# Fitting a nanobody around a leucine in uracil-DNA glycosylase

A leucine on a loop of uracil-DNA glycosylase, the repair enzyme that removes uracil from DNA, marked the site for this nanobody design. Flanked by a proline and serines, it offered a hydrophobic handhold in largely polar surroundings. All structures and outcomes here were computed rather than measured, with each mutation judged by its effect on the predicted interface.

Target sequence: MLFSSMHQSWQELLEPARELLAEIENQLVFDSEITPTKPSIMRAFEQPVDSIKVLVIGQDPYPTFGVACGLAFAVAASHKLPQSLKNLMKELAFDIPSATNQGDLVRWGGQGVMLLNSALTTQVAKPGSHAKIWAGFTKLVIEALDKKLSGNLVCLSLGEHAKKLSTAITLGEVIQATHPSPLSANRGFFGSKIYSRVNQALVTKSIAPIDWSC

Starting nanobody: QVQLVESGGGLAKPGGSLRLSCVATGTISPDDEVGWYRQAPGKDRELVAEIFIGGSTEYADSVKGRFTISRDDAKNAVYLQMSDLKSEDTAVYYCNIFDNDSPSDDVEENHYWGQGTRVTVSS

Computed backbone of the complex, before any changes:
């Protein structure tokens, strides 16, 4: 089920949350009216806990069926990039010109970047519909990760929603920037150099920087 | 092409309330980003509230706790409920919809703006 689909290290860390996740799972209907599809719901938990260097907090999965892939901001293979993801790539090209920027955010997972939505599911065409169901679980995840890594974590917080959730990070470092939405990106996201700022924070902690190529 | 029509502006007393409406002539997609901007005389246009593609909302610090953005896709409408109005809320308010489905690479062409509705808050 959802709990057992996580990497073993996550199952060990989140054992206290096993029953909470089971309660959430019992509230879900796994059909064509939920996104992402069931195999992708726990995708952010497929890498070992100890491999994680960076937490990026997203909000909801994309509400159009077939777009969300289980990782914040990322889209399923062959789908066109929404503008927020294009803006992330534009800033990457500005900040680290040597990085590739095709928008394949799955590659960031191999670098130790966890792309965690605060709600792991939503009803198709009904954004926000599962936000309350997931809120307690995702807060526990962030708290548990912060404590497990003992301050060797950098949280990238994009926008006010992520800012609120990042208050659960008490040991790690939080890097704040404006959300990359097309409505807000010109108000501080572009030029923020978030990628090199995260890497500098990692280097200060004696942690190898991220290869942001994607 | 999508046209946006704002309404609901007007004169309000400090502490009063107004509800702004924005109705689109076409269908608003769940993938569209929607928001309200305002422009006071002599100032740059500022983003006041938005609903992200995933449905969560964000507000300018100056309006947090006083304004609420919402959308009703069945009516092709976006709303701004304004409460506890202050003189500094005096501005022309503009609805904006960003079309994520557009094939155009020109980002500005994908923003659709209304003509604006004036809000005046005076003692």
């Amino acid at each position: 089920m959802l709990f057992s689909s996580m990497h073993q290290s996550w199952q060990e860390l989140l054992e206290p949350a096993r029953e909470l996740l089971a309660e959430i799972e019992n509230q879900l209907v796994f059909d064509s009216e939920i996104t992402p599809t069931k195999p992708s719901i726990m995708r952010a938990f497929e890498q070992p806990v100890d491999s994680i260097k960076v937490l990026v907090i997203g909000q909801d999965p994309y509400p159009t069926f077939g777009v969300a892939c289980g990782l914040a901001f990322a889209v399923a293979a062959s789908h066109k990039l929404p503008q927020s993801l294009k803006n992330l790539m534009k800033e990457l090209a500005f900040d680290i010109p040597s990085a590739t920027n095709q928008g394949d955010l799955v590659r960031w997972g191999g670098q130790g970047v966890m792309l965690l939505n605060s709600a792991l599911t939503t009803q198709v065409a009904k954004p926000g519909s599962h936000a309350k169901i997931w809120a307690g679980f995702t807060k526990l995840v962030i708290e548990a990760l912060d404590k497990k890594l003992s301050g060797n974590l950098v949280c990238l917080s994009l926008g006010e929603h992520a800012k609120k959730l990042s208050t659960a990070i008490t040991l790690g470092e939080v890097i704040q920037a404006t959300h990359p939405s097309p409505l807000s990106a010109n108000r501080g996201f572009f030029g923020s150099k978030i990628y090199s700022r995260v890497n500098q924070a990692l280097v200060t902690k004696s942690i190898a920087p991220i290869d942001w190529s994607c | 092409q999508v046209q946006l029509v704002e309404s609901g502006g007007g004169l309000a007393k400090p502490g009063g309330s107004l509800r702004l409406s924005c109705v689109a002539t076409g269908t608003i997609s769940p993938d569209d980003e929607v928001g309200w901007y305002r422009q006071a005389p002599g100032k740059d246009r500022e983003l006041v509230a938005e609903i992200f593609i995933g449905g969560s909302t964000e507000y300018a610090d100056s309006v947090k706790g006083r304004f609420t953005i919402s959308r009703d896709d069945a009516k092709n409408a976006v709303y701004l409920q304004m409460s506890d109005l202050k003189s500094e809320d005096t501005a022309v308010y503009y609805c904006n919809i960003f079309d994520n489905d557009s094939p155009s690479d020109d980002v500005e062409e994908n923003h659709y703006w209304g003509q604006g509705t004036r809000v005046t808050v005076s003692s």

In the starting model, that leucine, L183, lay against the nanobody's Y37, L47 and E50, while the binding loops (CDR1, CDR2 and CDR3) spread over the surrounding surface. Each trial mutated the parent sequence, meaning the best design so far. Numbering runs sequentially along each chain and follows no antibody scheme.

## 1. D31K + E58Q + D101W

The nanobody's D31 hydrogen-bonded to target T64, E58 to the backbone of the similarly charged E160, and the backbone of D101 to K80. Mutating all three produced a large predicted loss.

The variant could not be placed reliably on the target. Any relief of repulsion near E160 may have been outweighed by losing the T64 bond or accommodating a tryptophan.

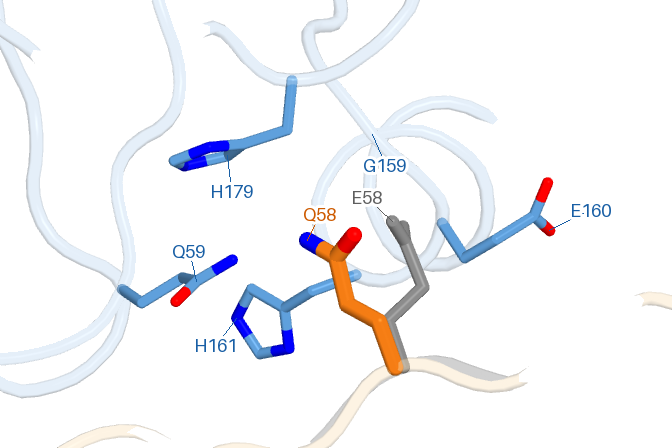
E58Q overlaid on the parent pose near target Q59, E160 and H161, with the old side chain gray, the new one orange and target residues blue. Each close-up shows one of several predicted models, with close polar atoms joined by dashes; the discussion ignores those that don't recur across predictions.

## 2. N100R

In CDR3, N100 rested on target P82 and hydrogen-bonded to the backbone of Q83, while its own backbone bonded to K80. Arginine here was enough to cause a large predicted loss.

No dependable binding geometry emerged. Asparagine's short amide suits a nearby backbone, and the much longer arginine probably overshot it while bringing positive charge toward K80.

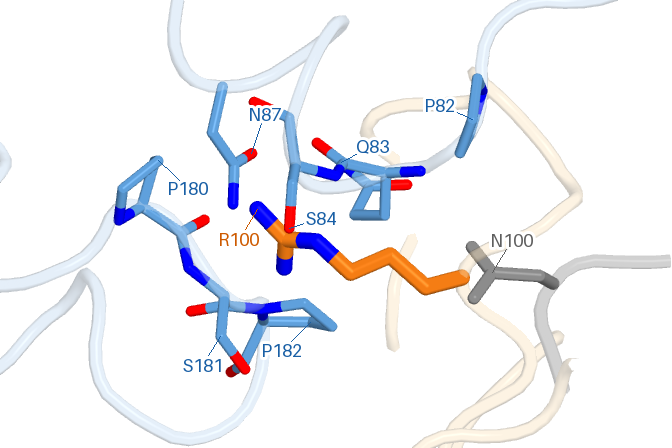
N100R superimposed on the parent pose beside target P82, Q83 and S84.

## 3. E33S + G54L + G55K

Nanobody E33 lay against target P182, G54 shared a backbone hydrogen bond with G128, and G55 grazed P127. The predicted loss was severe.

The model left the nanobody's position uncertain. Glycines permit tight turns and close approaches, so two bulky replacements may have distorted CDR2, although shortening E33 could also have contributed.

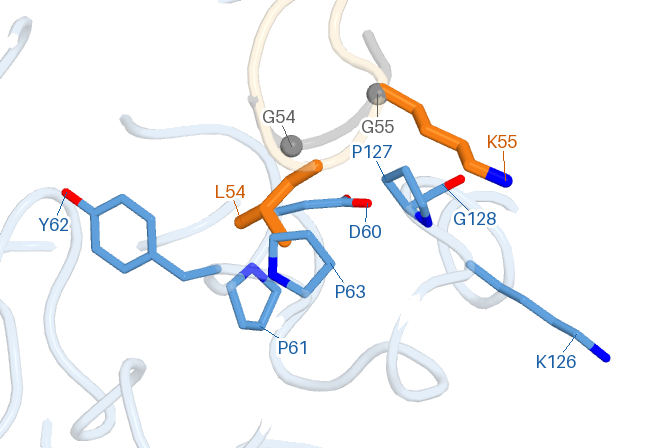
G54L and G55K laid onto the parent pose near target Y62, P127 and G128.

## 4. D31N + G35S + F52Q

In the parent sequence, D31 bonded to target T64, G35 brushed L183, and the ring of F52 sat against Q59, H179 and S181. These mutations brought a large predicted loss.

With no trustworthy pose, the cause stayed open. Glutamine may have been too polar to replace the ring's packing, but either of the other changes could have mattered.

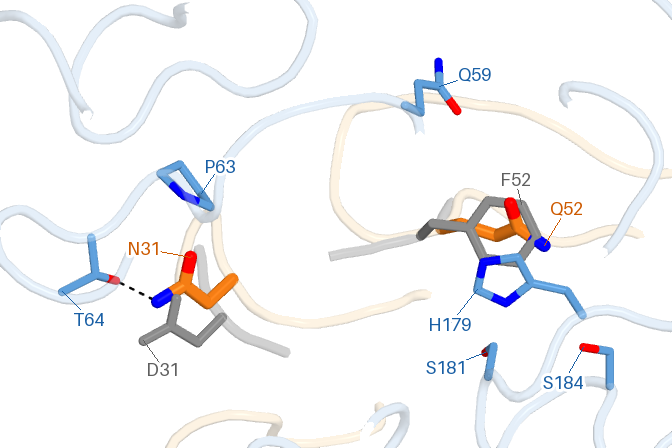
F52Q and D31N with target Q59, T64, H179 and S181.

## 5. I53P

I53 in CDR2 leaned on the aromatic side chain of target Y62. Changing it to proline led to a steep predicted loss.

The resulting complex was too uncertain to interpret. Proline restricts the backbone and removes its amide hydrogen, so it plausibly reshaped the loop as well as giving up isoleucine's hydrophobic reach.

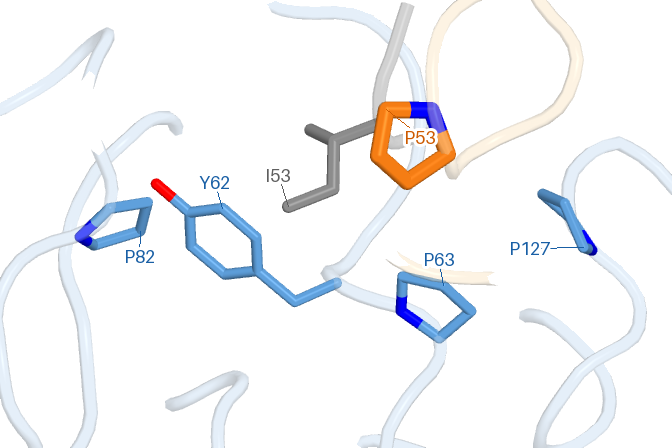
I53P overlaid on the parent pose beside target Y62 and P63.

## 6. P30L + E33Y + I53V

The nanobody's P30 touched target P63 and A125, E33 touched P182, and I53 met Y62. A large predicted loss followed their replacement.

The variant found no convincing placement. Tyrosine might have crowded the target's leucine loop, or valine might have fallen short of Y62, but the trial could not separate these effects.

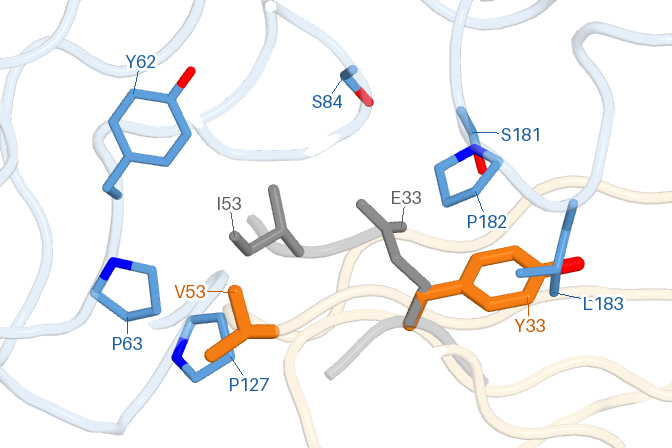
E33Y and I53V set on the parent pose near target Y62, S181, P182 and L183.

## 7. I53G

This mutation removed the nanobody side chain that contacted target Y62. The outcome was a heavy predicted loss.

No reliable pose remained. Flexible glycine and rigid proline had now fared alike, which suggested that the missing isoleucine packing was their shared problem.

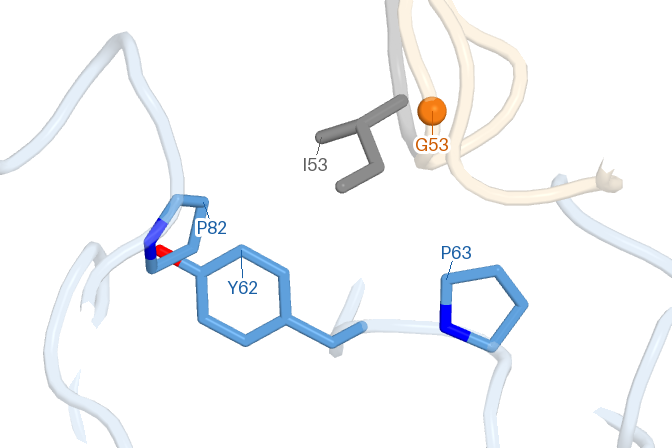
I53G superimposed on the parent pose with target Y62, P63 and P82.

## 8. E50L + F98H

Nanobody E50 hydrogen-bonded to target S181 and lay against L183, while F98 covered Q83 and P182. Together, the mutations gave a large predicted loss.

The new contacts could not be read with confidence. Leucine might seem a natural neighbor for L183, but its side chain cannot bond to a serine, and histidine offers less hydrophobic surface than phenylalanine. Either could have been costly.

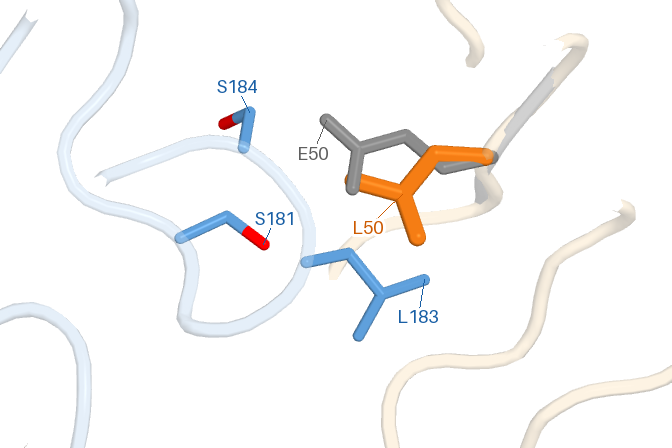
E50L laid onto the parent pose beside target S181, L183 and S184.

## 9. G35R

The nanobody's G35 made only glancing contact with target L183. With arginine in its place, the design suffered a large predicted loss.

Its placement on the target became unclear. A glycine with little contact can still be useful for the room it leaves, and arginine probably filled space that L183 needed.

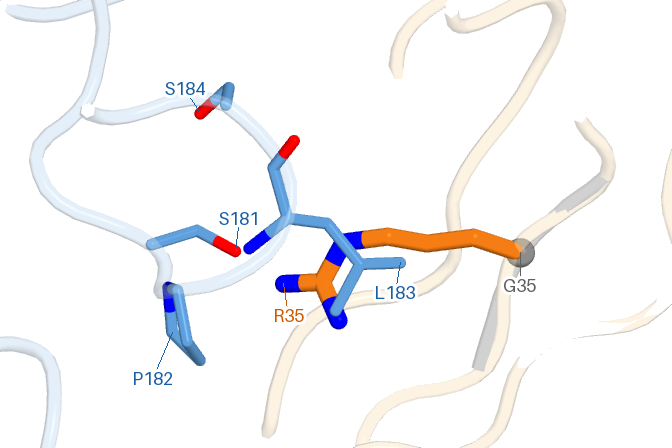
G35R overlaid on the parent pose near target S181, P182, L183 and S184.

## 10. S56D + P103D

S56 in CDR2 hydrogen-bonded to target Q59, whereas P103 in CDR3 had no consistent partner. Making both aspartate yielded a predicted gain, and this variant replaced the starting design as the parent sequence.

D56 nestled against target Q59 and H161 and hydrogen-bonded to the histidine. D103 formed a salt bridge with target K80. Each carboxylate had found a complementary partner, so either or both could have explained the gain.

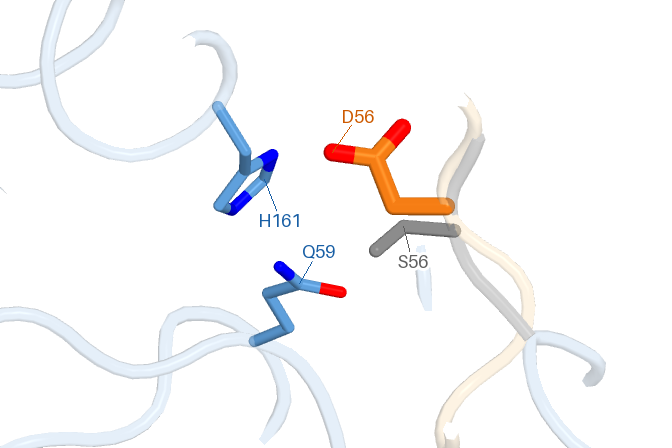
S56D with target Q59 and H161.

## 11. P30E + D103Y

Nanobody P30 sat against target P63 and A125, and the newly introduced D103 paired with K80. This trial ended in a large predicted loss.

The prediction settled on no credible arrangement. Tyrosine could not preserve the salt bridge, and glutamate would have brought charge to a nonpolar patch, both plausible penalties.

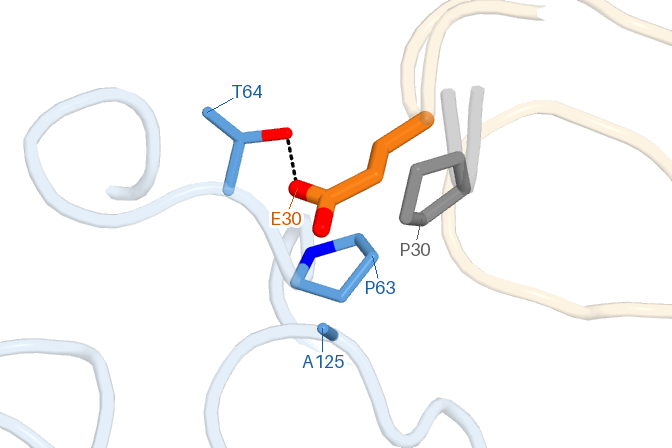
P30E with target P63, T64 and A125.

## 12. V107E

V107 in CDR3 only skimmed target Q83. Glutamate delivered a predicted gain and joined D56 and D103 in the parent sequence.

E107 lay along Q83, hydrogen-bonded to it and formed a salt bridge with target K90. As the only mutation, it could be credited with the gain, probably because its longer, charged side chain engaged polar partners that valine could not.

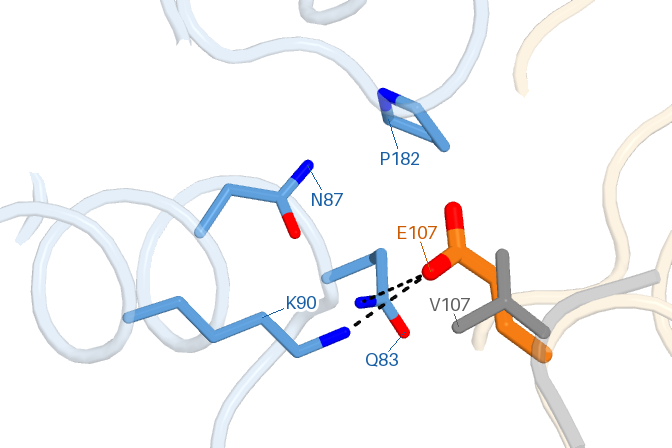
V107E with target Q83, N87 and K90.

## 13. P30I + F52L + E58D

In the current parent sequence, P30 contacted target P63 and A125, and F52 contacted H179 and S181. E58 rested on G159 and E160 and bonded to the latter's backbone. The combination registered a predicted gain, and all three mutations were carried forward.

I30 kept proline's partners, L52 retained only H179, and D58 stayed against the like-charged E160. Elsewhere, hydrogen bonds from nanobody E33 to target S181 and from G54 to target G128 disappeared. Isoleucine may have filled its patch better, but the contacts did not explain the gain.

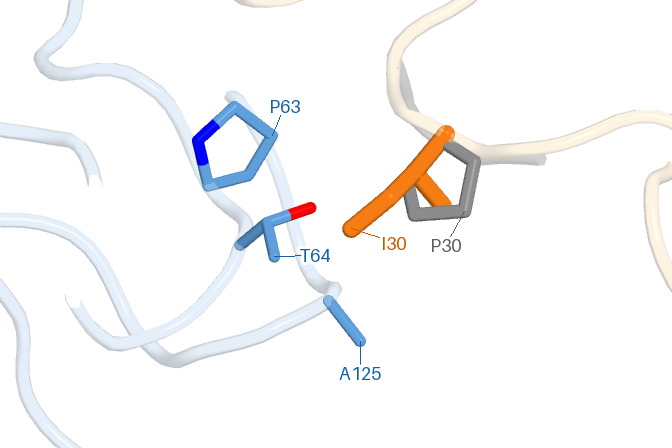
P30I with target P63, T64 and A125.

## 14. I30P + D58S + E107P

Nanobody I30 lay on target P63 and A125, D58 adjoined E160, and E107 engaged Q83 and K90. The predicted loss from changing them was large.

No pose could be trusted. Proline had served at position 30 in earlier parents, so suspicion fell more on E107P, which removed the charge paired with K90 and could have kinked CDR3. Its effect was not isolated, however.

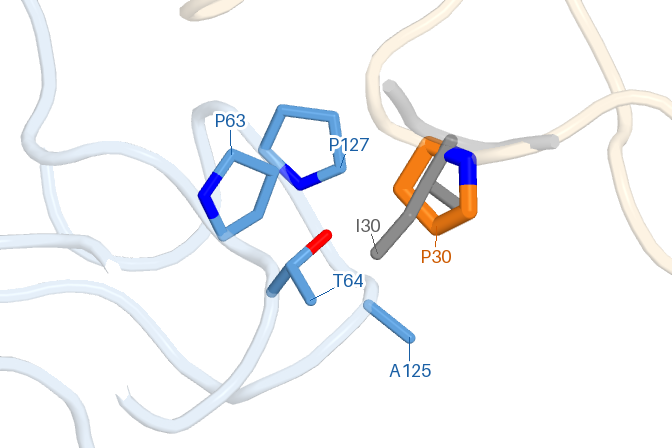
I30P with target P63, T64, A125 and P127.

## 15. L52F + S102E

The nanobody's L52 touched target H179, and the backbone of S102 hydrogen-bonded to K80. Mutating the pair resulted in a large predicted loss, leaving the parent sequence unchanged.

F52 contacted target Q59, H179 and S181, and nanobody E33 gained hydrogen bonds to S84 and S181. E102, however, lost the backbone bond and scarcely reached K80. Since earlier parents had tolerated phenylalanine, a disturbed CDR3 was a reasonable but unproven explanation. Added contacts did not guarantee a better prediction.

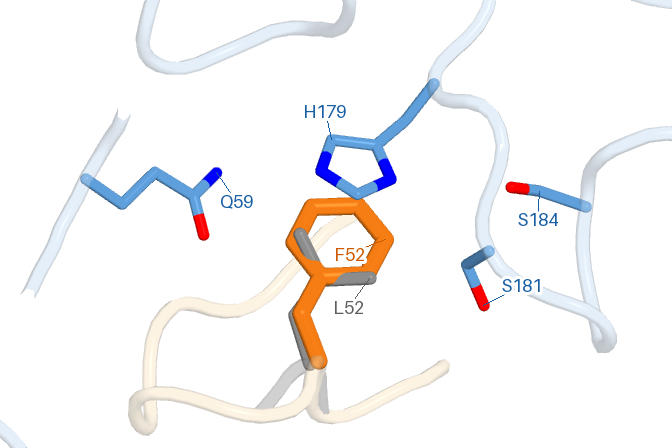
L52F with target Q59, H179, S181 and S184.

## What this target wants from a binder

The best design came from trial 13 and carried P30I + F52L + S56D + E58D + P103D + V107E. It showed a large predicted gain over the start, with a confidently modelled interface.

Final nanobody: QVQLVESGGGLAKPGGSLRLSCVATGTISIDDEVGWYRQAPGKDRELVAEILIGGDTDYADSVKGRFTISRDDAKNAVYLQMSDLKSEDTAVYYCNIFDNDSDSDDEEENHYWGQGTRVTVSS

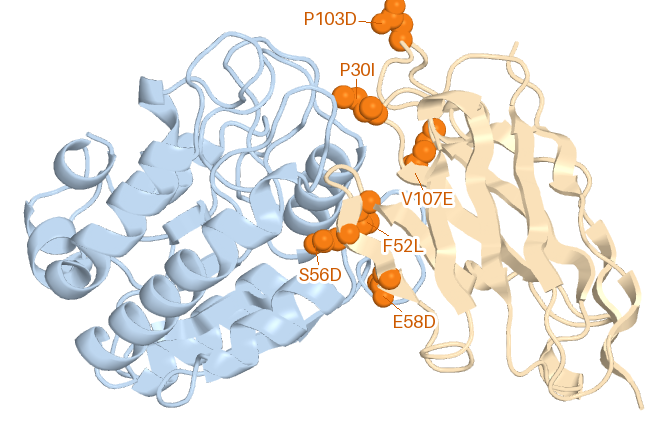
The whole final complex, with the target pale blue, the nanobody pale orange and side chains that differ from the start shown as orange spheres.

The predictions favored keeping the original cradle around target L183: nanobody Y37 and L47 for packing, E50 for hydrogen bonds to S181 and S184, and glycine at 35, apparently for room. Around it, the best design set hydrophobic side chains against the target, with I30 on P63 and A125, L52 on H179, I53 on Y62 and F98 on Q83 and P182.

They also favored acidic side chains with specific target partners: D56 with H161, D103 with K80 and, most clearly, E107 with Q83 and K90. Nanobody D31 and N100 kept their hydrogen bonds to T64 and Q83, and K64 its salt bridge to E160. Negative charge alone did not suffice, since variants with glutamate at 30 or 102 fared poorly, albeit alongside other mutations.

The clearest things to avoid were arginine at nanobody positions 35 or 100 and glycine or proline at 53. Overall, the models preferred a binder that left space for the leucine, preserved the packing around it and placed carboxylates within reach of the target's lysines and hydrogen-bond donors.